The target is a CARD domain-containing protein from Fundulus heteroclitus.

Target sequence: ITRVSADEQLREHRTKIIDGISEPVLKSLLDKLLEIEVLSDAEREEIEKEKTRGDKARVLVDMVRRKGNDASSDMIHLLTELDPFFSEHLGLM

Starting nanobody, numbered sequentially along the chain: QVQLVETGGGLVQPGGSLRLSCTASGFSLKSRLSTWYRQAPGKQRELVAVIYSRGGFTNYTDSVRGRFTISRDNTKNMVYLQMNSLKPEDTAVYYCNVLFQSSWGQGTQVTVSS

Structure prediction before any mutation:
């Protein structure tokens, strides 16, 4: 495939995602990532230990990006389902 | 060369069934998030179904939930959309895609009418 990889998309848009994701969308995203087994229970607990929305988002983005293209693709698609306006603004489709 | 080709559309009566196929050439659909979209005349293209990269997890837009089933056959490098209990509102051109594919195929026309 000749497209930019999803993990590179997360890296490129990292700051915008961290700064812009809302608390309700973040919570829903975490739930769905657990349901489709992109995150383990331990990984979700690690994210939830952070005190701020921004810090939770930072750990999440970096954790999923490091898992590779398939996990990153799932996260990006879930974000487009949960907040299509935000996702369109970021150019994530 | 990367291509996605949709087949299986046609004219059916309300209540009928069709199975759409998406064939990829030039790359593998194995473990790739894949989607079906549809576009009715004068409307924007809308998401219909998604199959996630692993675990066989899927999701659907509300209007097709319970009637449509997305699936993948990695050995044939194909993704399918089984459409049951078709309604006139399902009339559209159906497209398959993968995340970040900027080009669309020709699609396959589904027409549901009495």
């Amino acid at each position: 495939i000749t497209r930019v990889s999803a993990d590179e998309q997360l890296r490129e848009h990292r700051t915008k995602i961290i700064d812009g994701i809302s608390e309700p969308v973040l919570k829903s995203l975490l739930d769905k990532l657990l349901e489709i087994e992109v995150l383990s229970d331990a990984e979700r607990e690690e994210i939830e230990k952070e005190k701020t929305r921004g810090d939770k988002a930072r750990v999440l983005v970096d954790m999923v990006r490091r898992k590779g293209n398939d996990a990153s693709s799932d996260m990006i698609h879930l974000l487009t389902e949960l907040d299509p306006f935000f996702s369109e603004h970021l150019g994530l489709m | 060369q990367v291509q996605l080709v949709e087949t299986g559309g046609g004219l059916v009566q309300p209540g009928g069934s069709l199975r759409l196929s998406c064939t990829a050439s030039g790359f593998s659909l194995k473990s790739r998030l894949s989607t079906w979209y549809r576009q009715a005349p004068g409307k924007q293209r809308e998401l219909v179904a998604v199959i996630y990269s692993r675990g066989g997890f899927t999701n659907y837009t509300d209007s097709v939930r319970g009637r449509f089933t997305i699936s993948r056959d990695n050995t044939k490098n194909m993704v399918y959309l089984q459409m049951n209990s078709l309604k006139p509102e399902d009339t559209a051109v159906y497209y398959c895609n993968v995340l970040f594919q900027s080009s669309w195929g020709q699609g396959t026309q589904v027409t549901v009418s009495s």

All structures and effects described here are model predictions that have not been checked by experiment.

## Variant 1: S53R

Problem: What does S53R, in the binder's CDR2 loop, do to the starting design?

Solution: The variant ranks far lower. Ser53 rests against the target's Asp70 and hydrogen bonds to its Asp74 through both backbone and side chain. Arginine suits these acids in charge but may be too long for the space. The model cannot place the variant reliably, and the starting sequence remains the working design.

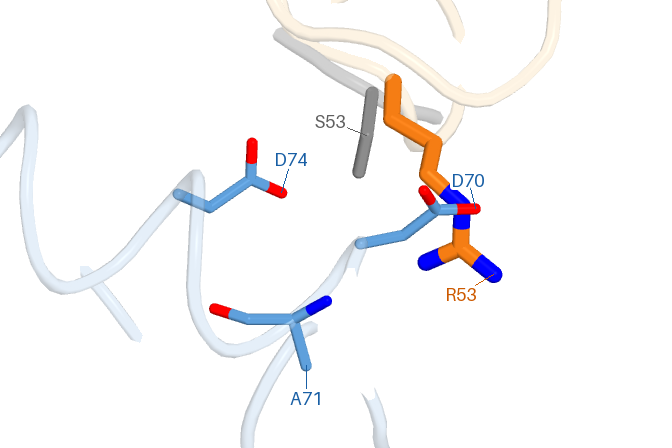
S53R overlaid on the earlier pose, with the old side chain gray, the new one orange, and target Asp70, Ala71 and Asp74 blue. The close-ups each come from a single predicted structure, whose polar contacts are dashed; some don't hold up in repeat predictions, and the text doesn't count them.

## Variant 2: V50Y

Problem: How does the binder fare with V50Y, also in CDR2?

Solution: It is much less likely to bind, by the model. Val50 lies against the target's His77. No dependable pose emerges with tyrosine, whose large ring may crowd this contact. Valine stays.

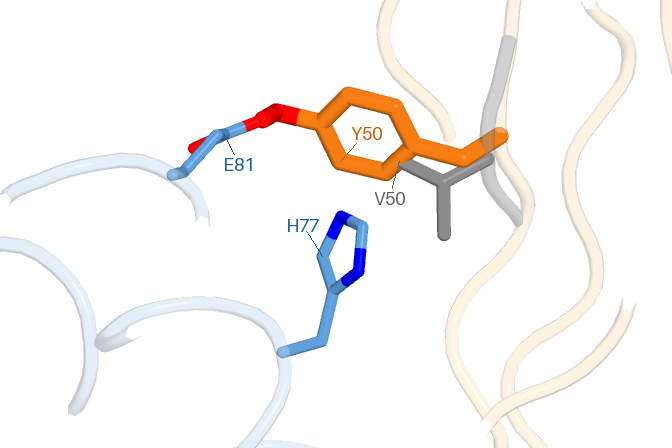
V50Y beside target His77 and Glu81.

## Variant 3: S53G

Problem: What follows when S53G removes the binder's serine side chain?

Solution: The predicted effect is strongly negative, and the binding pose is uncertain. Glycine cannot supply serine's side-chain hydrogen bond to the target's Asp74, and it may loosen the loop. Smallness alone seems insufficient, so Ser53 stays.

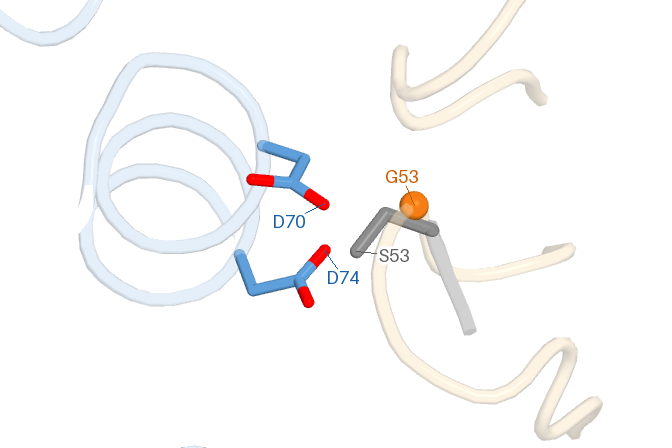
S53G near target Asp70 and Asp74.

## Variant 4: F57R

Problem: What is the effect of F57R in the binder's CDR2?

Solution: It is expected to reduce affinity and is set aside. Phe57 lies across the target's Ile36 and Glu37. Arginine could in principle pair with the glutamate, but no reliable pose appears. A flexible chain may cover Ile36 less well than a ring does.

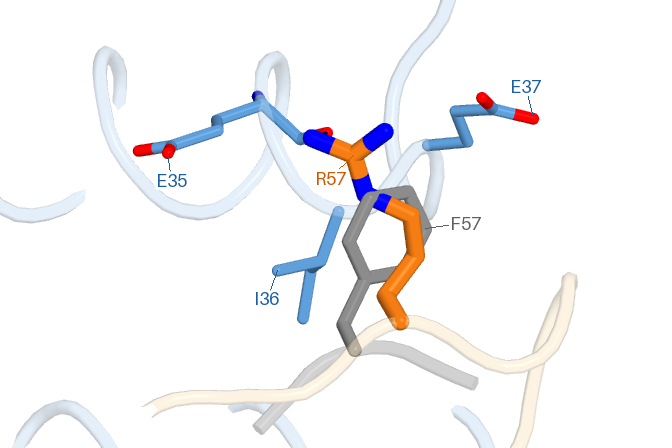
F57R with target Glu35, Ile36 and Glu37.

## Variant 5: S53H

Problem: How does S53H, placing a polar ring at binder position 53, compare?

Solution: It ranks far below the working design, with no convincing pose. Histidine can form hydrogen bonds, but its ring probably cannot fit where serine meets the target's Asp70 and Asp74. Serine is retained.

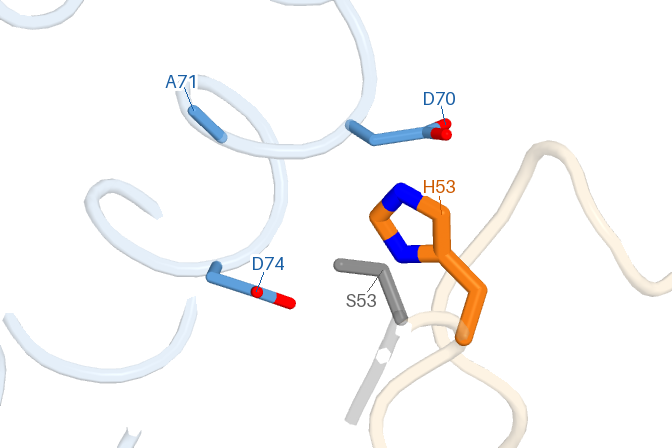
S53H overlaid on the earlier pose, near target Asp70, Ala71 and Asp74.

## Variant 6: L33T

Problem: What does L33T do in the binder's CDR1?

Solution: It is predicted to be strongly deleterious. Leu33 sits against Ser73, Asp74 and His77 on one target helix. The shorter, more polar threonine probably cannot cover that patch, and the model finds no trustworthy pose. Leucine stays.

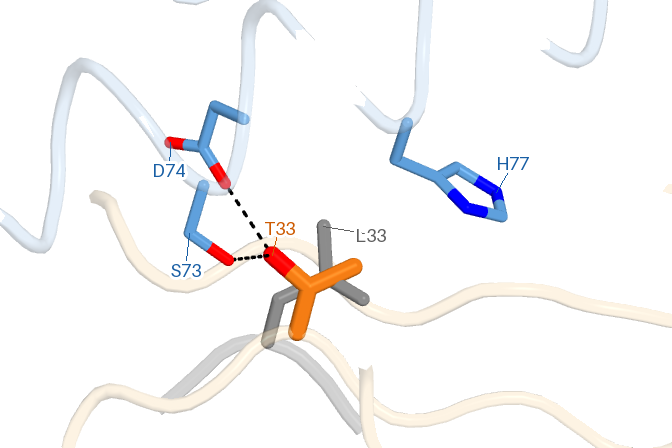
L33T facing target Ser73, Asp74 and His77.

## Variant 7: L33S

Problem: And what of L33S at the same binder position?

Solution: This mutation is expected to reduce affinity sharply, and again the pose is unresolved. Although the target's Ser73, Asp74 and His77 are polar, both small hydroxyl side chains do poorly opposite them. Leucine's nonpolar bulk seems to matter, and it is kept.

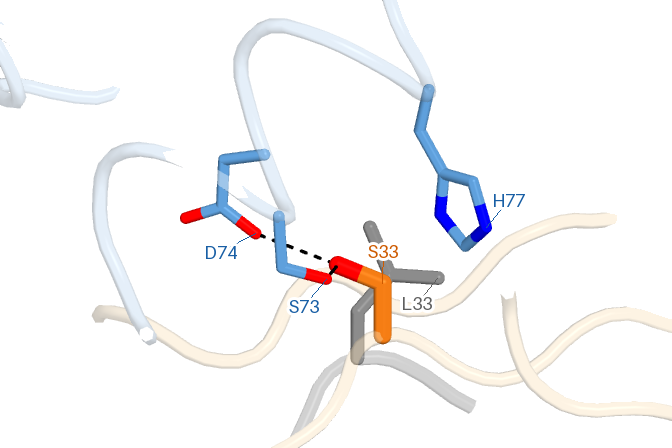
L33S facing target Ser73, Asp74 and His77.

## Variant 8: R32K

Problem: What happens when R32K exchanges one positive residue for another in the binder's CDR1?

Solution: The variant ranks higher and becomes the working design. Arg32 only grazes the target's Ile1 and Asn69, whereas Lys32 forms a salt bridge with its Asp70. The charge is unchanged, so the gain probably comes from placing it next to an acidic partner.

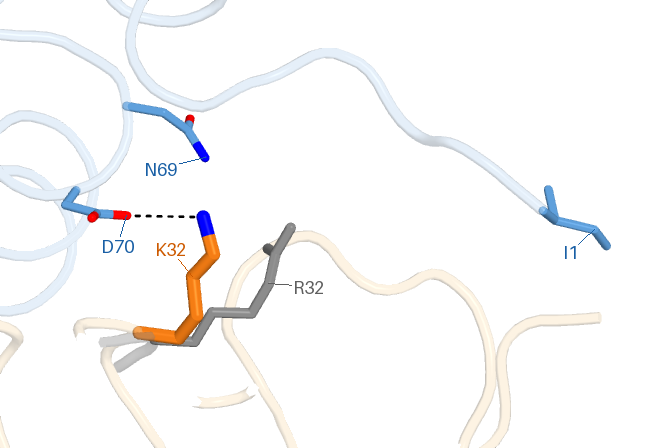
R32K with target Ile1, Asn69 and Asp70.

## Variant 9: Y52N

Problem: With Lys32 in place, how does Y52N in the binder's CDR2 fare?

Solution: The predicted effect is large and negative, so the mutation is dropped. Tyr52 touches the target's Ile36, Asp74, His77 and Leu78 and hydrogen bonds to its Glu81. Asparagine probably lacks the surface and reach to do the same, and no reliable pose is found.

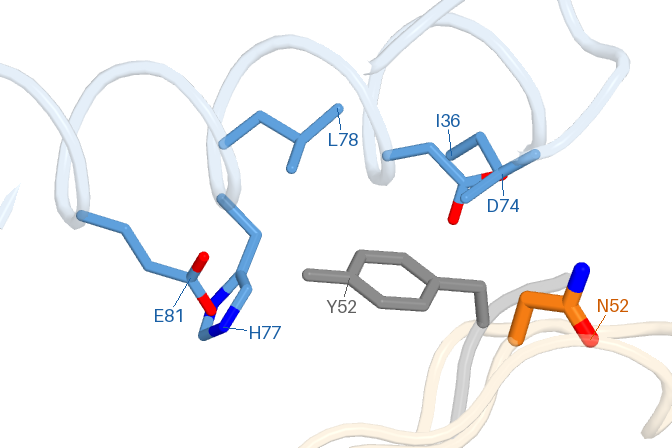
Y52N overlaid on the earlier pose, among target Ile36, Asp74, His77, Leu78 and Glu81.

## Variant 10: F57Y

Problem: What comes of adding a hydroxyl to the binder's ring with F57Y?

Solution: The mutation is predicted to be neutral. Like Phe57 in the working design, tyrosine lies against the target's Glu35, Ile36 and Glu37. It adds hydrogen bonds to Glu37 and the Glu35 backbone, but these may merely replace bonds to water. Phenylalanine stays.

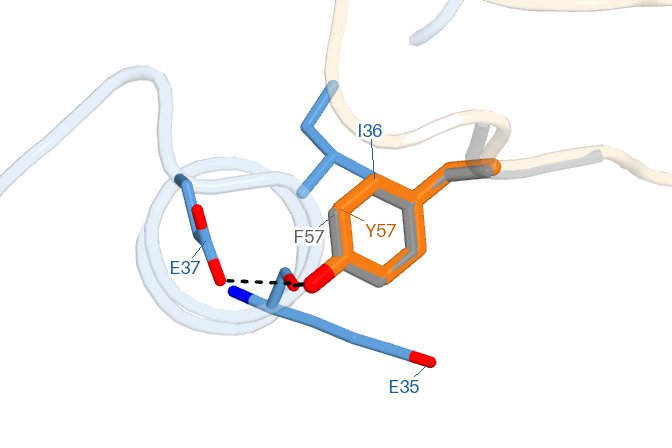
F57Y beside target Glu35, Ile36 and Glu37.

## Variant 11: F100Y

Problem: What does the same exchange do in the binder's CDR3, as F100Y?

Solution: The variant ranks about level and is not adopted. Phe100 contacts the target's Ser73 and Ile76, while tyrosine keeps only Ile76. Its hydroxyl finds no partner on the target, and the lost contact seems to cost little.

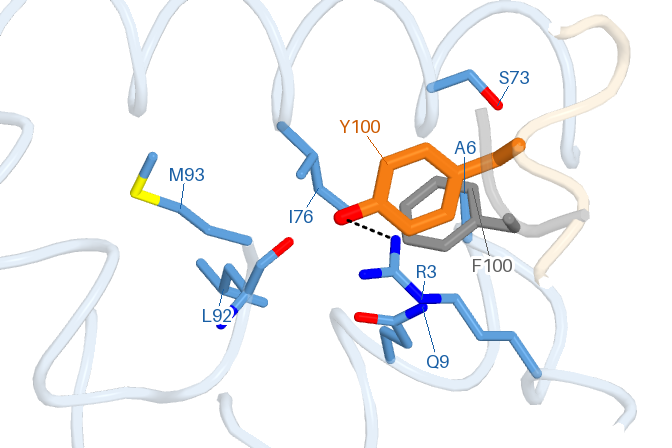
F100Y with nearby target residues, including Ser73 and Ile76.

## Variant 12: S53R

Problem: How does S53R behave now that the binder carries Lys32?

Solution: Once more it is far less likely to bind, by the model, and lacks a credible pose. Serine's fit against the target's Asp70 and hydrogen bonds to Asp74 appear just as important in this background. The working design is unchanged.

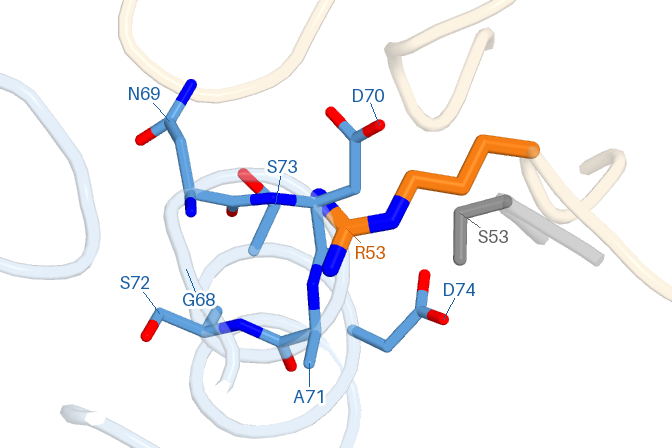
S53R overlaid on the earlier pose, along the target stretch from Gly68 to Asp74.

## Variant 13: V50G

Problem: What is the result of V50G, which strips away the binder's valine side chain?

Solution: It ranks much lower, and its placement is uncertain. Glycine leaves no side chain to meet the target's His77 and may weaken the binder's strand. Together with V50Y, this suggests a need for modest bulk, so Val50 stays.

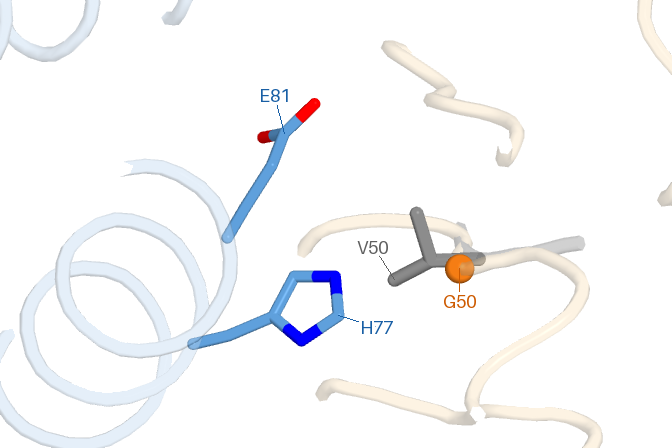
V50G beside target His77 and Glu81.

## Variant 14: Y52D

Problem: How does an acid fare at binder position 52, with Y52D?

Solution: A large loss of affinity is expected, and no dependable pose emerges. Aspartate gives up the ring that covers the target's Ile36, His77 and Leu78, and its charge may be repelled by Asp74 and Glu81. Tyrosine is kept.

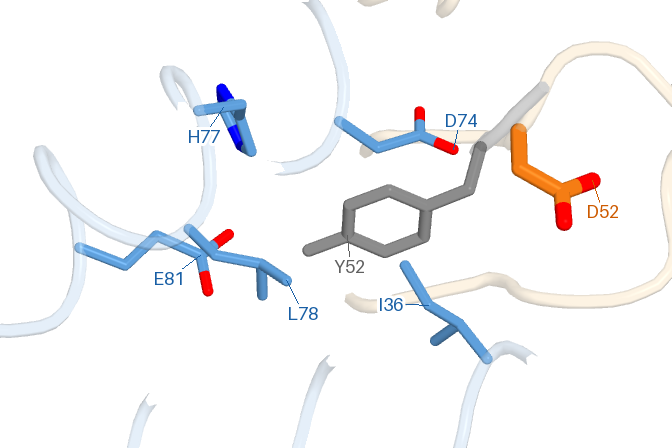
Y52D overlaid on the earlier pose, among target Ile36, Asp74, His77, Leu78 and Glu81.

## Variant 15: S102E

Problem: What does S102E change in the binder's CDR3?

Solution: The predicted effect is negligible. Ser102 only brushes the target's Ile1 and Arg3. Glutamate forms no salt bridge with Arg3 and just skims Thr2, so this edge position seems to contribute little either way. Serine remains.

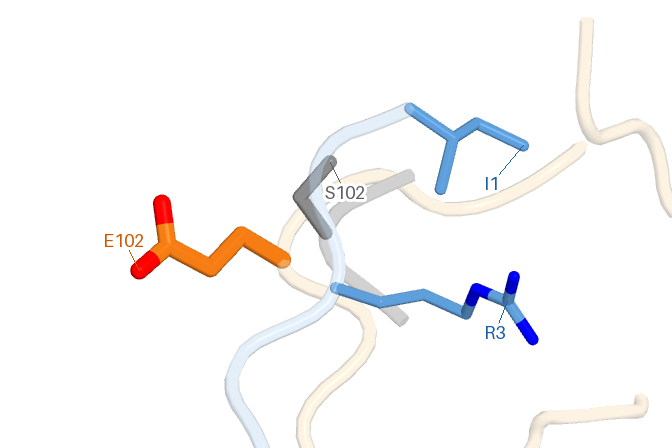
S102E near target Ile1 and Arg3.

## Variant 16: F100I

Problem: What happens when F100I replaces the binder's ring with a branched side chain?

Solution: The mutation is expected to enhance affinity and joins Lys32 in the working design. Isoleucine keeps phenylalanine's contacts with the target's Ser73 and Ile76 and also reaches His77. The smaller side chain may sit more snugly on this helix. Elsewhere, the binder's Phe57 loses touch with the target's Glu35.

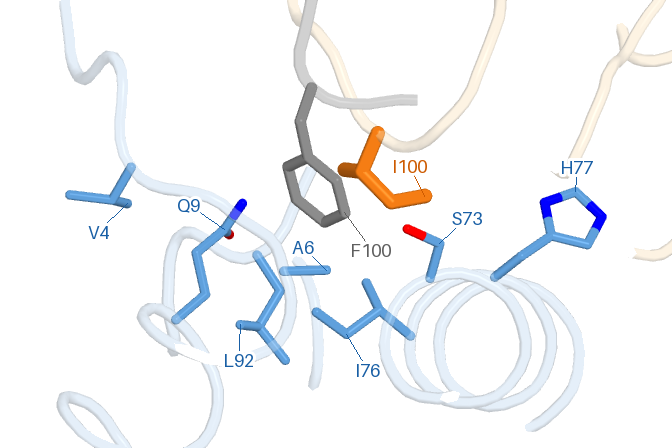
F100I with nearby target residues, including Ser73, Ile76 and His77.

## Variant 17: F57H

Problem: How does F57H, a smaller and more polar ring in the binder's CDR2, compare?

Solution: It is predicted to be beneficial and is carried forward. Phe57 rests on the target's Ile36 and Glu37, whereas histidine keeps the Ile36 contact and hydrogen bonds to Glu37. Tyrosine also bonded to Glu37 without a gain, in an earlier background, so the contacts do not fully explain the difference.

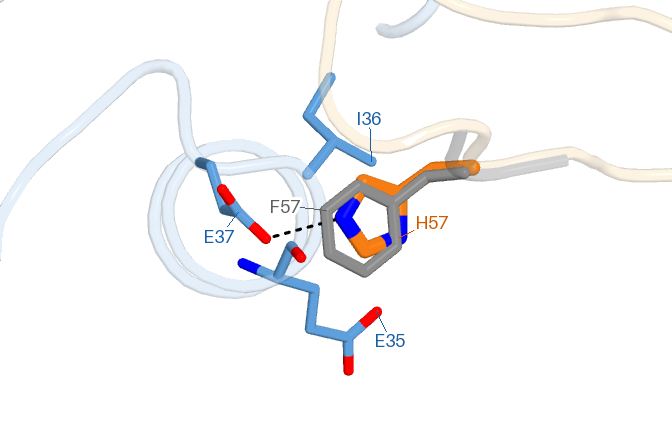
F57H beside target Glu35, Ile36 and Glu37.

## Variant 18: Y52G

Problem: What does Y52G do in the binder that now carries Lys32, His57 and Ile100?

Solution: The variant ranks far lower, without a reliable pose, and Tyr52 stays. Here tyrosine no longer bonds to the target's Glu81 but still contacts Ile36, Asp74, His77 and Leu78. Glycine cannot fill that space, suggesting that the ring itself is the main contribution.

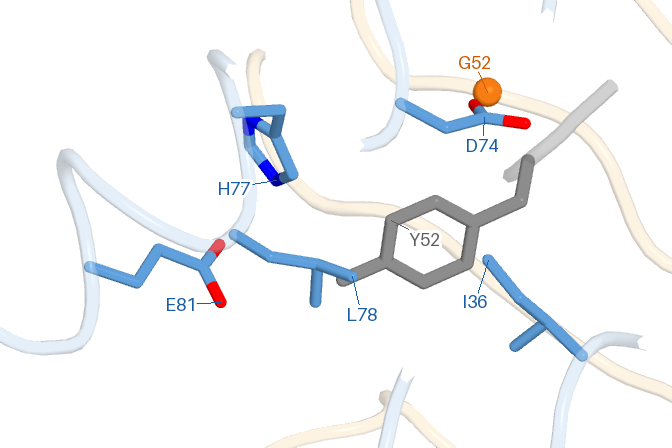
Y52G among target Ile36, Asp74, His77, Leu78 and Glu81.

## Variant 19: I100H

Problem: What is the effect of I100H in the binder's CDR3?

Solution: It is about as likely to bind, by the model, so Ile100 stays. Histidine retains isoleucine's contacts with the target's Ile76 and His77. It also touches Arg3, bonds to it through the binder's backbone, and hydrogen bonds to the backbone of the target's Ser73. The binder's Lys32 gains packing against the target's Asp70. The cost of burying a polar ring may offset these additions.

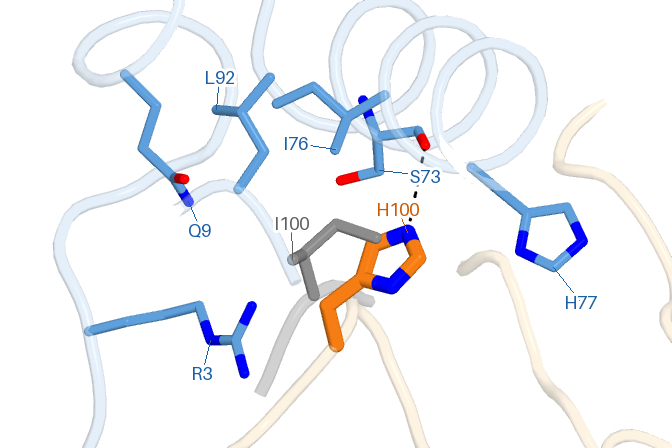
I100H with nearby target residues, including Arg3, Ser73, Ile76 and His77.

## The final design

The best design combines R32K, F100I and F57H. It ranks far higher than the start, although its predicted interface is only moderately confident.

Final sequence: QVQLVETGGGLVQPGGSLRLSCTASGFSLKSKLSTWYRQAPGKQRELVAVIYSRGGHTNYTDSVRGRFTISRDNTKNMVYLQMNSLKPEDTAVYYCNVLIQSSWGQGTQVTVSS

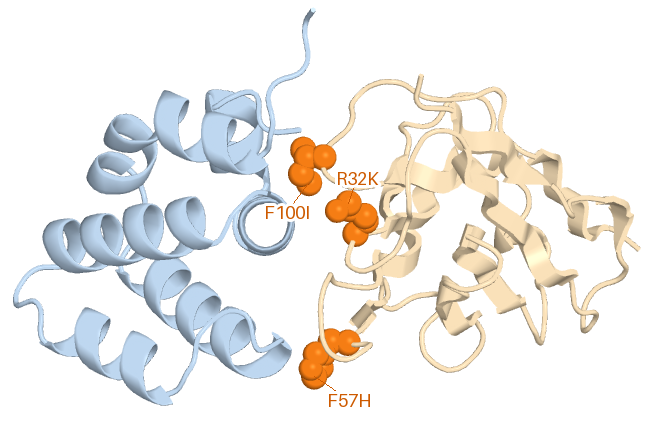
The final complex, with the target pale blue, the binder pale orange and the mutated side chains as orange spheres.

## What the predictions favor

The interface centers on the target helix bearing Asp70, Asp74, Ile76 and His77. Against it, the predictions favor leucine's nonpolar bulk at binder position 33, a compact valine at 50, a broad tyrosine ring at 52 and a small hydrogen-bonding serine at 53. Every replacement tried at these positions ranks far lower.

The predicted gains lie around this core. Binder position 32 favors lysine, paired with the target's Asp70. Position 57 favors histidine, touching the target's Ile36 and bonding to its Glu37. Position 100 takes isoleucine or histidine, both of which reach the target's Ile76 and His77.

The predictions argue against shrinking binder residues 33 or 52, putting glycine or bulky side chains at 50 or 53, and using arginine at 53 or 57 simply because the target is acidic there. Extra hydrogen bonds alone do not ensure a higher rank.